Side-chain changes in an antibody Fv directed at PTS sugar transporter subunit IIA

The target, from a Bacteroidota PTS sugar transporter subunit IIA, has the sequence MISFSINIEDEIGFHARTASLFAKKASTFNSDIFVEFNGKKVSAKSTLSLMTLGVKSRDQIMLIAEGSDEKEAHEALVSYIKNNFKE

The starting Fv is VH: QVQLVQSGAEVKKPGASVKVSCRASGYTPPIYLDSWVRQAPGQGLEWMGWILPKVAMTDYSQKLQGRVTMTTDTSTNTVYMELRTLQSDDTAVYYCARTSHSGGEEDDGDALEVWGQGTTVTVSS VL: DVVMTQSPLSLPVTLGQPASISCRSSQSLDDDDGNDDVNWFQQGPGQSPRRLIYKTSQRSSGVPDRFSGSGSGTDFTLKISRVEAEDVGVYYCMQDDFMIITFGGGTKVEIK

Predicted complex (target, then binder):
């Protein structure tokens, strides 16, 4: 299990577009992937779940990956957030 | 099972507003999103927008942006769609439809799984 | 916005024969895991729409196995292997990528 805190740099935060992009990326990995914010922990592989967190620009989240590819998933998803949901 | 029950038919004049309600009864999923879809007589389905009641987040179709407002009353499990500045081409049956999520790890593919019975709105001079 | 174009607009069918409905998107609907988000709905006369297919090929609960969906990229198909009288109505495809929903124009299936 790998967990790491990261700030969301997107101007709008986790909303429909960015939540959808992140959920699609997270779904390419076998590991269980979660985002925790303000005491709520949800699957990162669900767009609707991510949207319910209410994460806004510059908010800090906890990214959690657990599974066979947890290191690859964590590195890719942290990079994805840092690159403002761009490849 | 969840059931969506909509308010009754409405007849309006051009320039008026209409507010349609959609009340959910039965099972309430952990996460849900309610869409509004309309259908003009003899025409296809047109998505109007959605509301995520848990956090009151909305998104509207580009065509209706500025004329439509969706709201929620979670204490009564009811969502509302208000369409303003009505014109004759707003005559349609208005549906609410629910997308549900079990709270599991991935999206469940439950988009627009449950539909209300529809509300006929007639706009005539 | 993604435009969904259905063909044919009207499909007269003979009971017991197969039927096929096409839906094309103006943009590729592929995602990173290879799953497309195309849904199919049926609307009987005077009824609310009912979802038949989600994620391109998965049948909703209670939908008979004579209904099947397929496709990828921009080309999607709904097939009915043997049309029954209860299958009459208007069929719509739908995409919901990025939480923006668009419907196809509809295909009216009727018994000739």
């Amino acid at each position: 299990m790998i967990s790491f805190s990261i700030n969301i740099e997107d101007e709008i935060g986790f909303h429909a577009r960015t939540a959808s992009l992140f959920a699609k990326k997270a779904s390419t990995f076998n590991s269980d992937i979660f985002v925790e914010f303000n005491g709520k922990k949800v699957s990162a592989k669900s767009t609707l779940s991510l949207m319910t967190l209410g994460v806004k620009s510059r908010d800090q989240i906890m990214l959690i990956a657990e599974g066979s590819d947890e290191k690859e998933a964590h590195e890719a998803l942290v990079s994805y957030i840092k690159n403002n949901f761009k490849e | 099972q969840v059931q969506l029950v909509q308010s009754g038919a409405e007849v309006k004049k051009p320039g008026a507003s209409v507010k349609v309600s959609c009340r959910a009864s039965g099972y309430t999923p952990p996460i849900y999103l309610d869409s509004w879809v309309r259908q003009a007589p003899g025409q296809g389905l047109e998505w109007m927008g959605w509301i995520l009641p848990k956090v009151a987040m909305t998104d509207y179709s580009q065509k209706l942006q500025g004329r439509v407002t969706m709201t929620t009353d979670t204490s009564t499990n009811t969502v509302y769609m208000e369409l303003r500045t009505l014109q004759s081409d707003d005559t349609a049956v208005y549906y609410c439809a629910r997308t549900s999520h079990s709270g599991g790890e991935e999206d469940d593919g439950d988009a627009l799984e449950v539909w209300g019975q529809g509300t006929t709105v007639t706009v005539s001079s | 916005d993604v435009v969904m174009t259905q063909s044919p607009l009207s499909l007269p069918v003979t009971l017991g024969q197969p039927a096929s409905i096409s839906c094309r998107s103006s943009q590729s609907l592929d995602d990173d895991d290879g799953n497309d988000d195309v849904n199919w709905f049926q609307q009987g006369p005077g009824q609310s729409p009912r979802r038949l297919i989600y994620k391109t090929s998965q049948r909703s609960s209670g939908v008979p196995d004579r209904f099947s969906g397929s496709g990828s990229g921009t080309d999607f198909t709904l097939k009915i292997s043997r049309v029954e009288a209860e299958d009459v109505g208007v069929y719509y495809c739908m995409q919901d990528d990025f939480m923006i929903i668009t419907f196809g124009g509809g295909t009216k299936v009727e018994i000739k």

The site centers on a target helix bearing Thr47, Leu48, Ser49, Met51 and Thr52, which mostly hydrophobic side chains of the Fv cover. CDR-H3 reaches the adjoining Ser46 and the strand residue Ser43, while CDR-L3 also meets a second helix at Ala16, Leu21 and Lys24. Binder residues are marked heavy or light, and unmarked residues are the target's. Numbering is sequential along each chain. All complexes are modeled, so contacts and binding outcomes are predictions rather than measurements.

Heavy I31V with heavy D107P may render the starting design less potent at binding the target. Heavy Ile31 rests against Leu48, Ser49 and Thr52, whereas the smaller valine reaches only Leu48. Proline cannot make the hydrogen bonds of heavy Asp107 to Ser46 and the Thr47 backbone, and heavy His101 and heavy Glu105 lose their bonds too. Either change could be responsible.

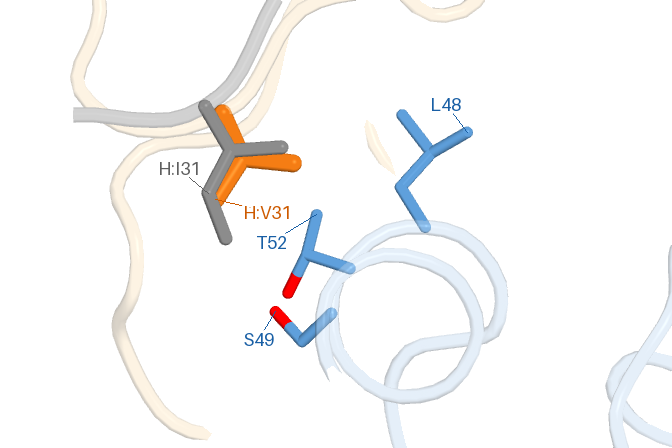
Heavy I31V is shown near Leu48, Ser49 and Thr52, with the old side chain gray, the new one orange and target residues blue. The close-ups each come from a single predicted structure, whose polar contacts are dashed; some don't hold up in repeat predictions, and the text doesn't count them.

Relative to the starting design, heavy L33I with light D97N gives a roughly equivalent predicted binder. Isoleucine covers Leu48 as leucine does, and heavy His101 now joins it. Neutral light Asn97 gives up the salt bridge to Lys24, suggesting that this pairing is dispensable. Neither change is kept.

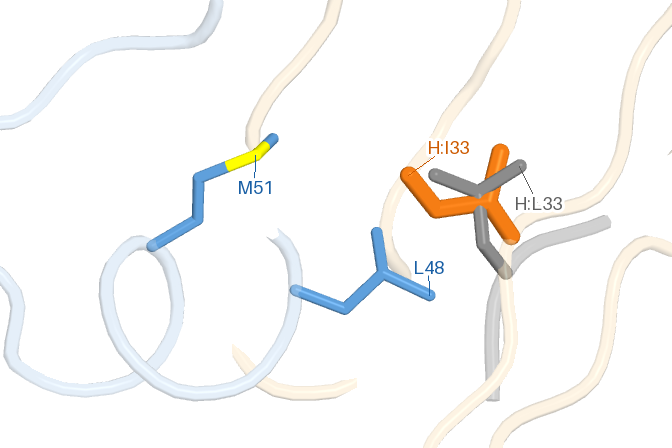
Heavy L33I is shown with Leu48 and Met51.

Incorporating heavy L52G and heavy G104R is expected to reduce affinity sharply. Beforehand, heavy Leu52 lies against Met51 and heavy Gly104 grazes Ser43. The variant cannot be placed reliably on the target, so lost hydrophobic cover of Met51 is only a plausible explanation.

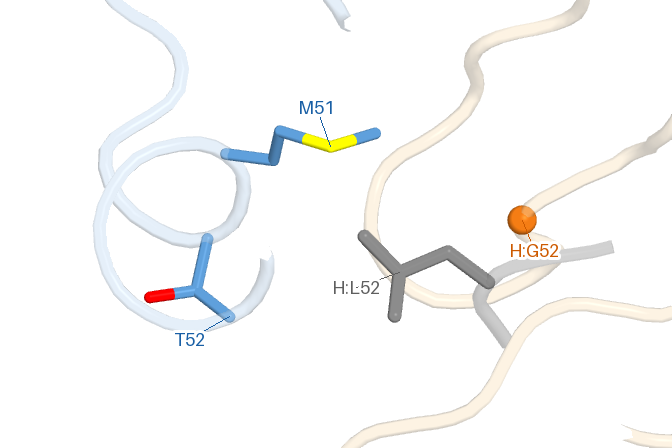
Heavy L52G is shown with Met51 and Thr52.

Heavy D108E with light M99L may render the Fv more potent at binding, and the variant becomes the best design so far. Neither acid at heavy 108 holds a steady contact. Light Leu99 keeps the methionine's contacts with Ala16 and Met51 but not Thr47 and Leu48. Heavy Trp50 also leaves Ala16, and the Lys24 salt bridge opens. The contacts do not explain the predicted gain.

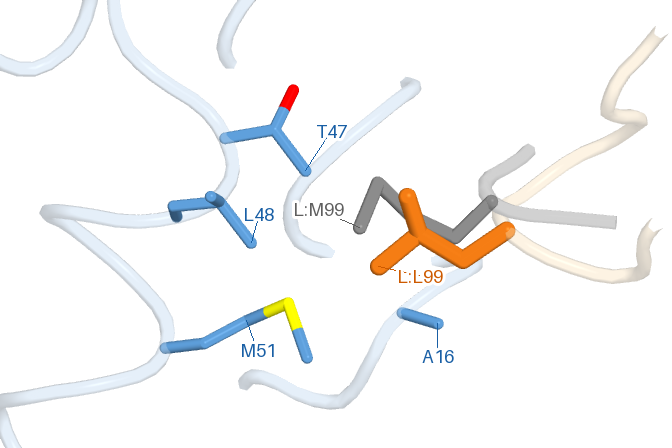
Light M99L is shown with Ala16, Thr47, Leu48 and Met51.

Relative to the best design so far, heavy L52T with heavy G104N makes a much poorer predicted binder. Heavy Leu52 spans Met51 and Thr52, but threonine retains only Met51, and heavy Asn104 finds no lasting partner. The Fv shifts, separating heavy Met57 from Met51 and loosening CDR-H3 at Ser43 and Lys45. Heavy 52 may need hydrophobic bulk, although heavy 104 again changes alongside it.

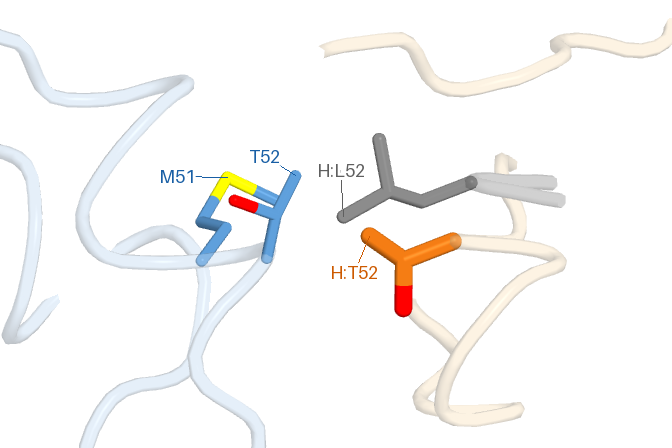
Heavy L52T is shown with Met51 and Thr52.

Incorporating heavy D59S, heavy E105D and light L99F is predicted to reduce affinity greatly. Serine loses the contact of heavy Asp59 with His15. Heavy Asp105, like the glutamate, bonds through its backbone to Ser43 and sits near the like-charged Asp32. Light Phe99 trades Met51 for Thr47 and Leu48, and heavy Met57 also leaves Met51, so uncovering that methionine may contribute.

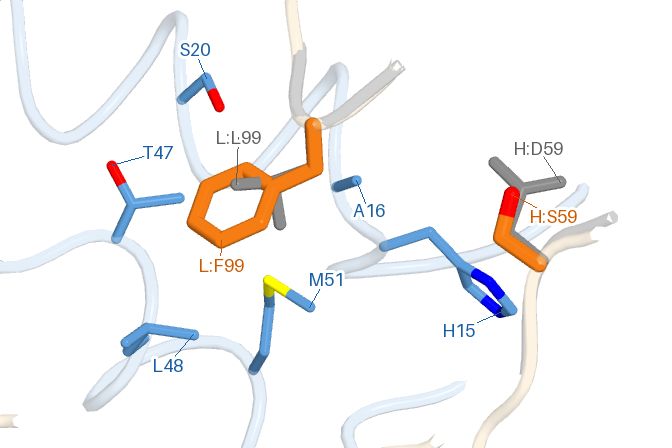
Light L99F and heavy D59S are shown with His15, Ala16, Thr47, Leu48 and Met51.

Heavy K54Q with heavy D59H is predicted to leave the Fv less potent at binding. Heavy Lys54 touches Thr52 and heavy Asp59 touches His15, but neither replacement stays in contact. Light Phe98 moves from Arg17 and Leu21 to Thr47 and Leu48, and heavy Met57 loses Met51, so the cost may be spread across the interface.

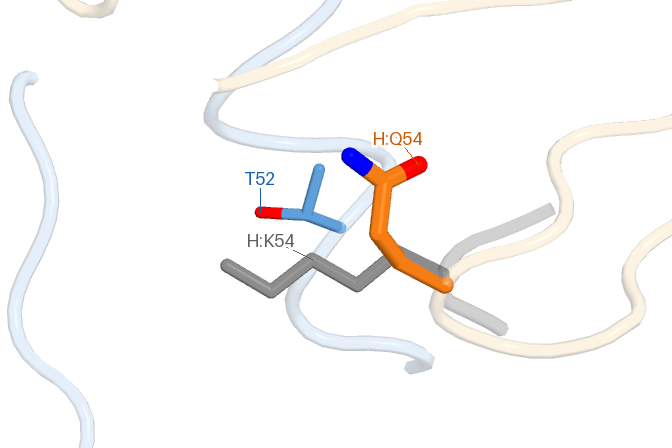
Heavy K54Q is shown with Thr52.

Against the best design so far, heavy V55I, heavy D59E and heavy D107Y make a poorer modeled binder. Isoleucine preserves the valine's contact with Thr52, while heavy Glu59 loses His15. Heavy Tyr107 lies against Ala23 and Lys24 and pairs its backbone with that of Lys45. This apparently does not repay the loss of the aspartate's hydrogen bonds to Thr47 and of the bond from heavy Glu105 to Ser43.

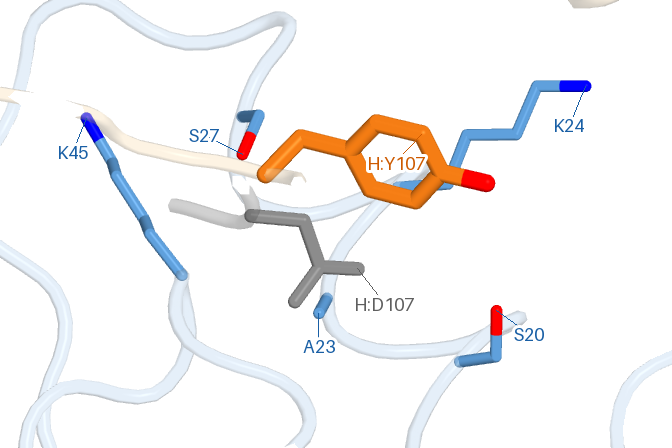
Heavy D107Y is shown with Ala23, Lys24 and Lys45, the old binder superimposed on the new pose.

Incorporating heavy D107N and light F98E is expected to lower affinity. The asparagine keeps the bond to the Thr47 backbone and adds a backbone bond with Lys45, but loses the Thr47 side chain. Light Phe98 spans Arg17, Ser20 and Leu21, whereas glutamate meets only Ser20. The Lys24 salt bridge returns, but heavy Val55 and heavy Met57 release Thr52 and Met51, suggesting a net cost in packing.

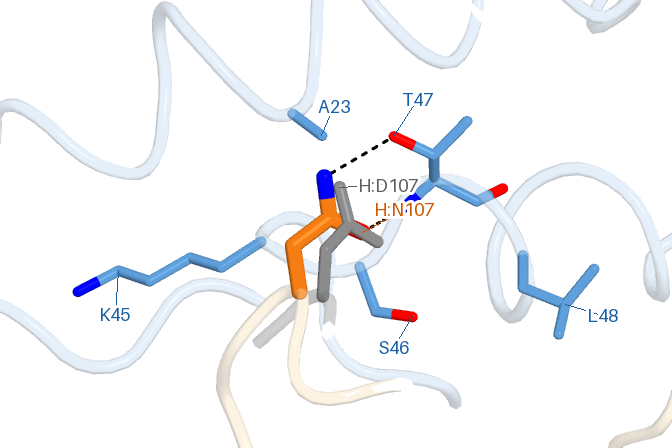
Heavy D107N is shown with Lys45, Ser46 and Thr47.

Heavy W50Y, heavy D107E and light F98W may render the Fv far less potent in predicted binding. Both aromatic replacements keep their contacts, heavy Tyr50 with Met51 and light Trp98 along the second helix, where it adds Ala16. Heavy Glu107 only brushes Ser46 and Thr47, and heavy Glu105 loses Ser43. The extra methylene probably misplaces the carboxylate, though that change is not isolated.

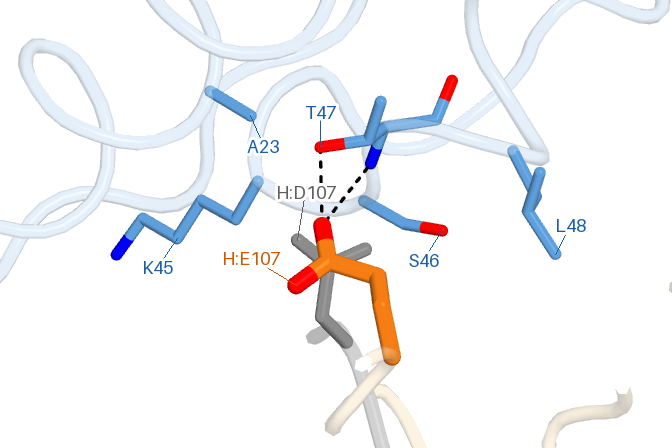
Heavy D107E is shown with Lys45, Ser46 and Thr47.

Relative to the best design so far, heavy E105S, heavy E106N and light F98E make a much poorer predicted binder. Serine removes a negative charge near Asp32, keeps the Ser43 bond and touches Phe34, and the Lys24 salt bridge re-forms. However, heavy Asn106 largely loses the glutamate's contact with Lys45, and light Glu98 again gives up Arg17 and Leu21. These contacts do not readily explain so large a drop.

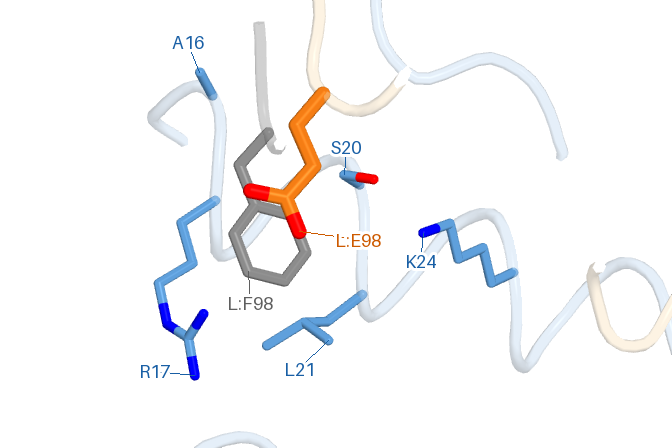
Light F98E is shown with Arg17, Ser20, Leu21 and Lys24.

Incorporating heavy L52F, heavy E106N and heavy G109D is predicted to boost affinity, and all three are carried forward. The phenylalanine ring adds Leu48 to the leucine's Met51 and Thr52. In a shifted pose, heavy Asn106 hydrogen-bonds to Asp32 and Lys45, where glutamate only rested on Lys45. Heavy Asp109 replaces a glycine without steady contacts and bonds to Ser46 and the backbone of Thr47 and Leu48. A carboxylate likely suits this spot because the first turn of a helix exposes backbone NH groups. Heavy Asp107 moves from Ser46 to Ser43 and heavy Glu108 bonds to Ser27, while heavy Trp50 leaves Met51.

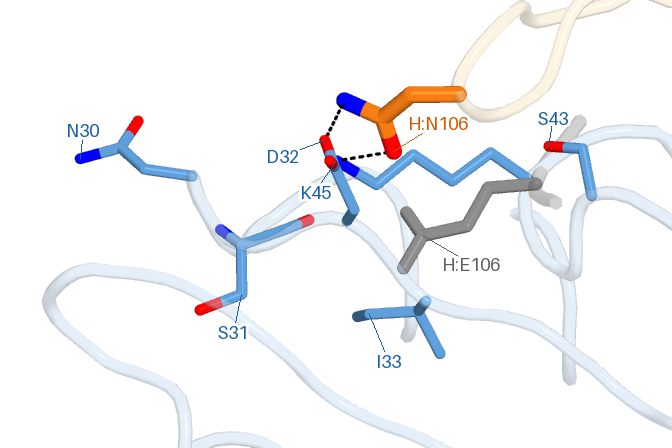
Heavy E106N is shown with Asp32 and Lys45, the old binder superimposed on the new pose.

Heavy Y32R, heavy L33M and heavy D109E are computed to render the Fv far less potent at binding. Heavy 32 still only grazes Leu48, and methionine covers it as heavy Leu33 does. Heavy Glu109 retains the aspartate's hydrogen bonds, but heavy Glu108 loses Ser27. The longer acid may strain the loop, although the contacts leave the size of the loss unexplained.

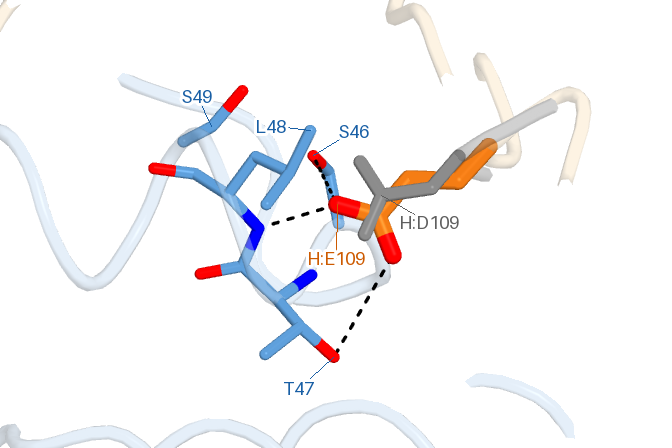
Heavy D109E is shown with Ser46, Thr47, Leu48 and Ser49.

Relative to the best design so far, heavy G104M with heavy D107K makes a better predicted binder, and both are kept. Where glycine only skims Ser43, heavy Met104 lies against Phe34 and Lys41, plausibly adding nonpolar contact on the strands. Heavy Lys107 loses the backbone bond to Ser43, but heavy Gly103 forms one, and heavy Asn106 gains a bond to the Asn30 backbone. Heavy Glu105 leaves Phe34 and heavy Glu108 loses its Ser27 bond. Heavy Asp107 is probably expendable now that heavy Asp109 holds the helix end.

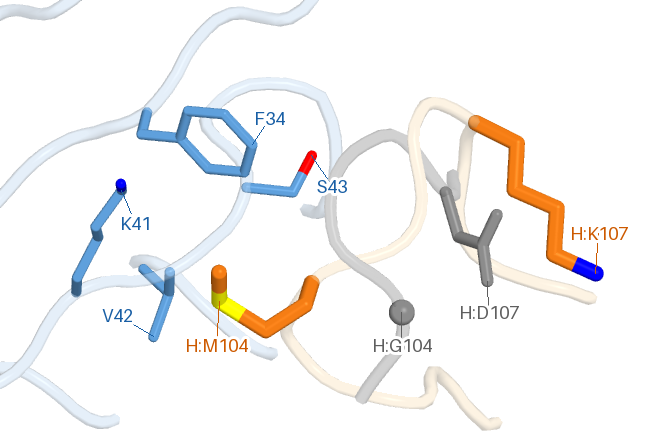
Heavy G104M and heavy D107K are shown with Phe34, Lys41 and Ser43.

Incorporating light N35D and light F98E is expected to leave affinity about unchanged, and neither is adopted. Aspartate loses the hydrogen bond of light Asn35 to the Lys24 backbone and its contact with Thr28. Light Glu98 retains only Arg17, whose opposite charge may offer some compensation. These light-chain contacts appear to matter little in this pose.

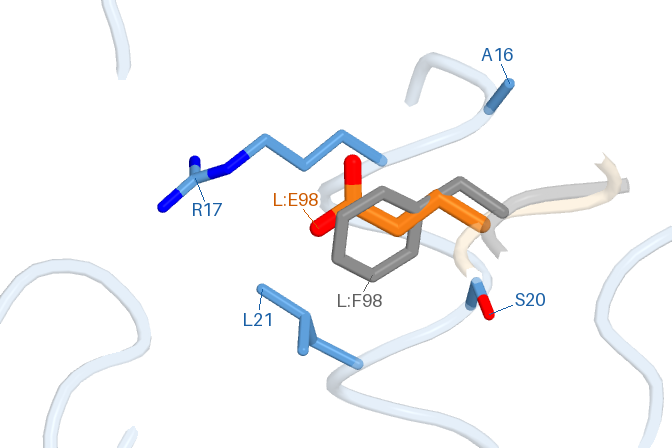
Light F98E is shown with Arg17, Ser20 and Leu21.

Heavy G103D with heavy E108G is predicted to render the Fv less potent at binding. Heavy 108 makes only glancing contact either way. Heavy Asp103 loses the glycine's backbone pairing with Ser43, heavy Glu105 loses its Ser43 bond too, and heavy Met104 leaves Phe34 and Lys41. Glycine may permit the loop shape that these contacts require.

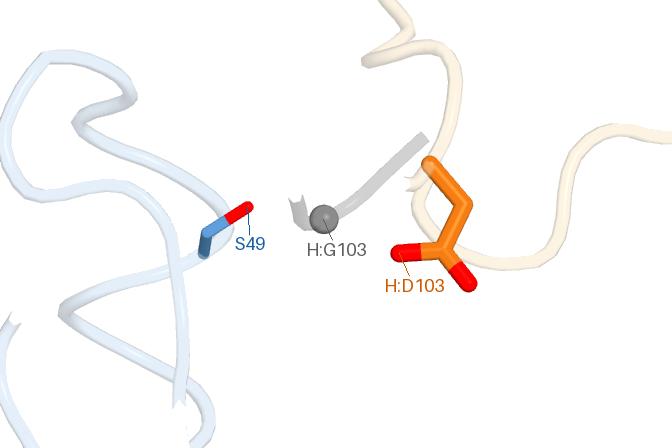
Heavy G103D is shown with Ser49.

The best design overall carries heavy L52F, G104M, E106N, D107K, D108E and G109D together with light M99L. It has a confidently modeled interface and is predicted to bind far better than the start. Its sequence is VH: QVQLVQSGAEVKKPGASVKVSCRASGYTPPIYLDSWVRQAPGQGLEWMGWIFPKVAMTDYSQKLQGRVTMTTDTSTNTVYMELRTLQSDDTAVYYCARTSHSGMENKEDDALEVWGQGTTVTVSS VL: DVVMTQSPLSLPVTLGQPASISCRSSQSLDDDDGNDDVNWFQQGPGQSPRRLIYKTSQRSSGVPDRFSGSGSGTDFTLKISRVEAEDVGVYYCMQDDFLIITFGGGTKVEIK

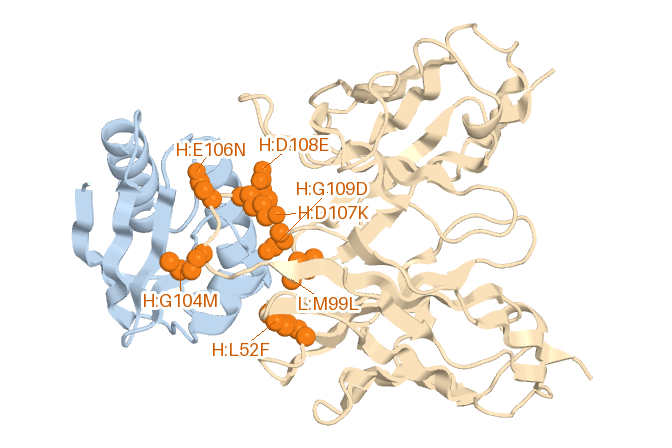
The final complex is shown with the target pale blue, the binder pale orange and side chains that differ from the start as orange spheres.

The predictions favor broad hydrophobic cover of Leu48, Met51 and Thr52, supplied by heavy Ile31, heavy Leu33, heavy Phe52, heavy Val55, heavy Met57 and light Leu99. They also favor a short carboxylate at Ser46 and the adjoining helix backbone, first from heavy Asp107 and finally from heavy Asp109. Toward the strands, the preferred CDR-H3 offers backbone hydrogen bonds to Ser43, a nonpolar heavy Met104 for Phe34 and Lys41, and a neutral amide at heavy 106 between Asp32 and Lys45. The Lys24 salt bridge and, in the final pose, the light Asn35 and light Phe98 contacts appear less important. The predictions argue against small or polar residues at heavy 52, lengthening or replacing whichever aspartate holds the helix end, and an aspartate in place of heavy Gly103. Because every variant combines changes, each of these preferences remains an inference.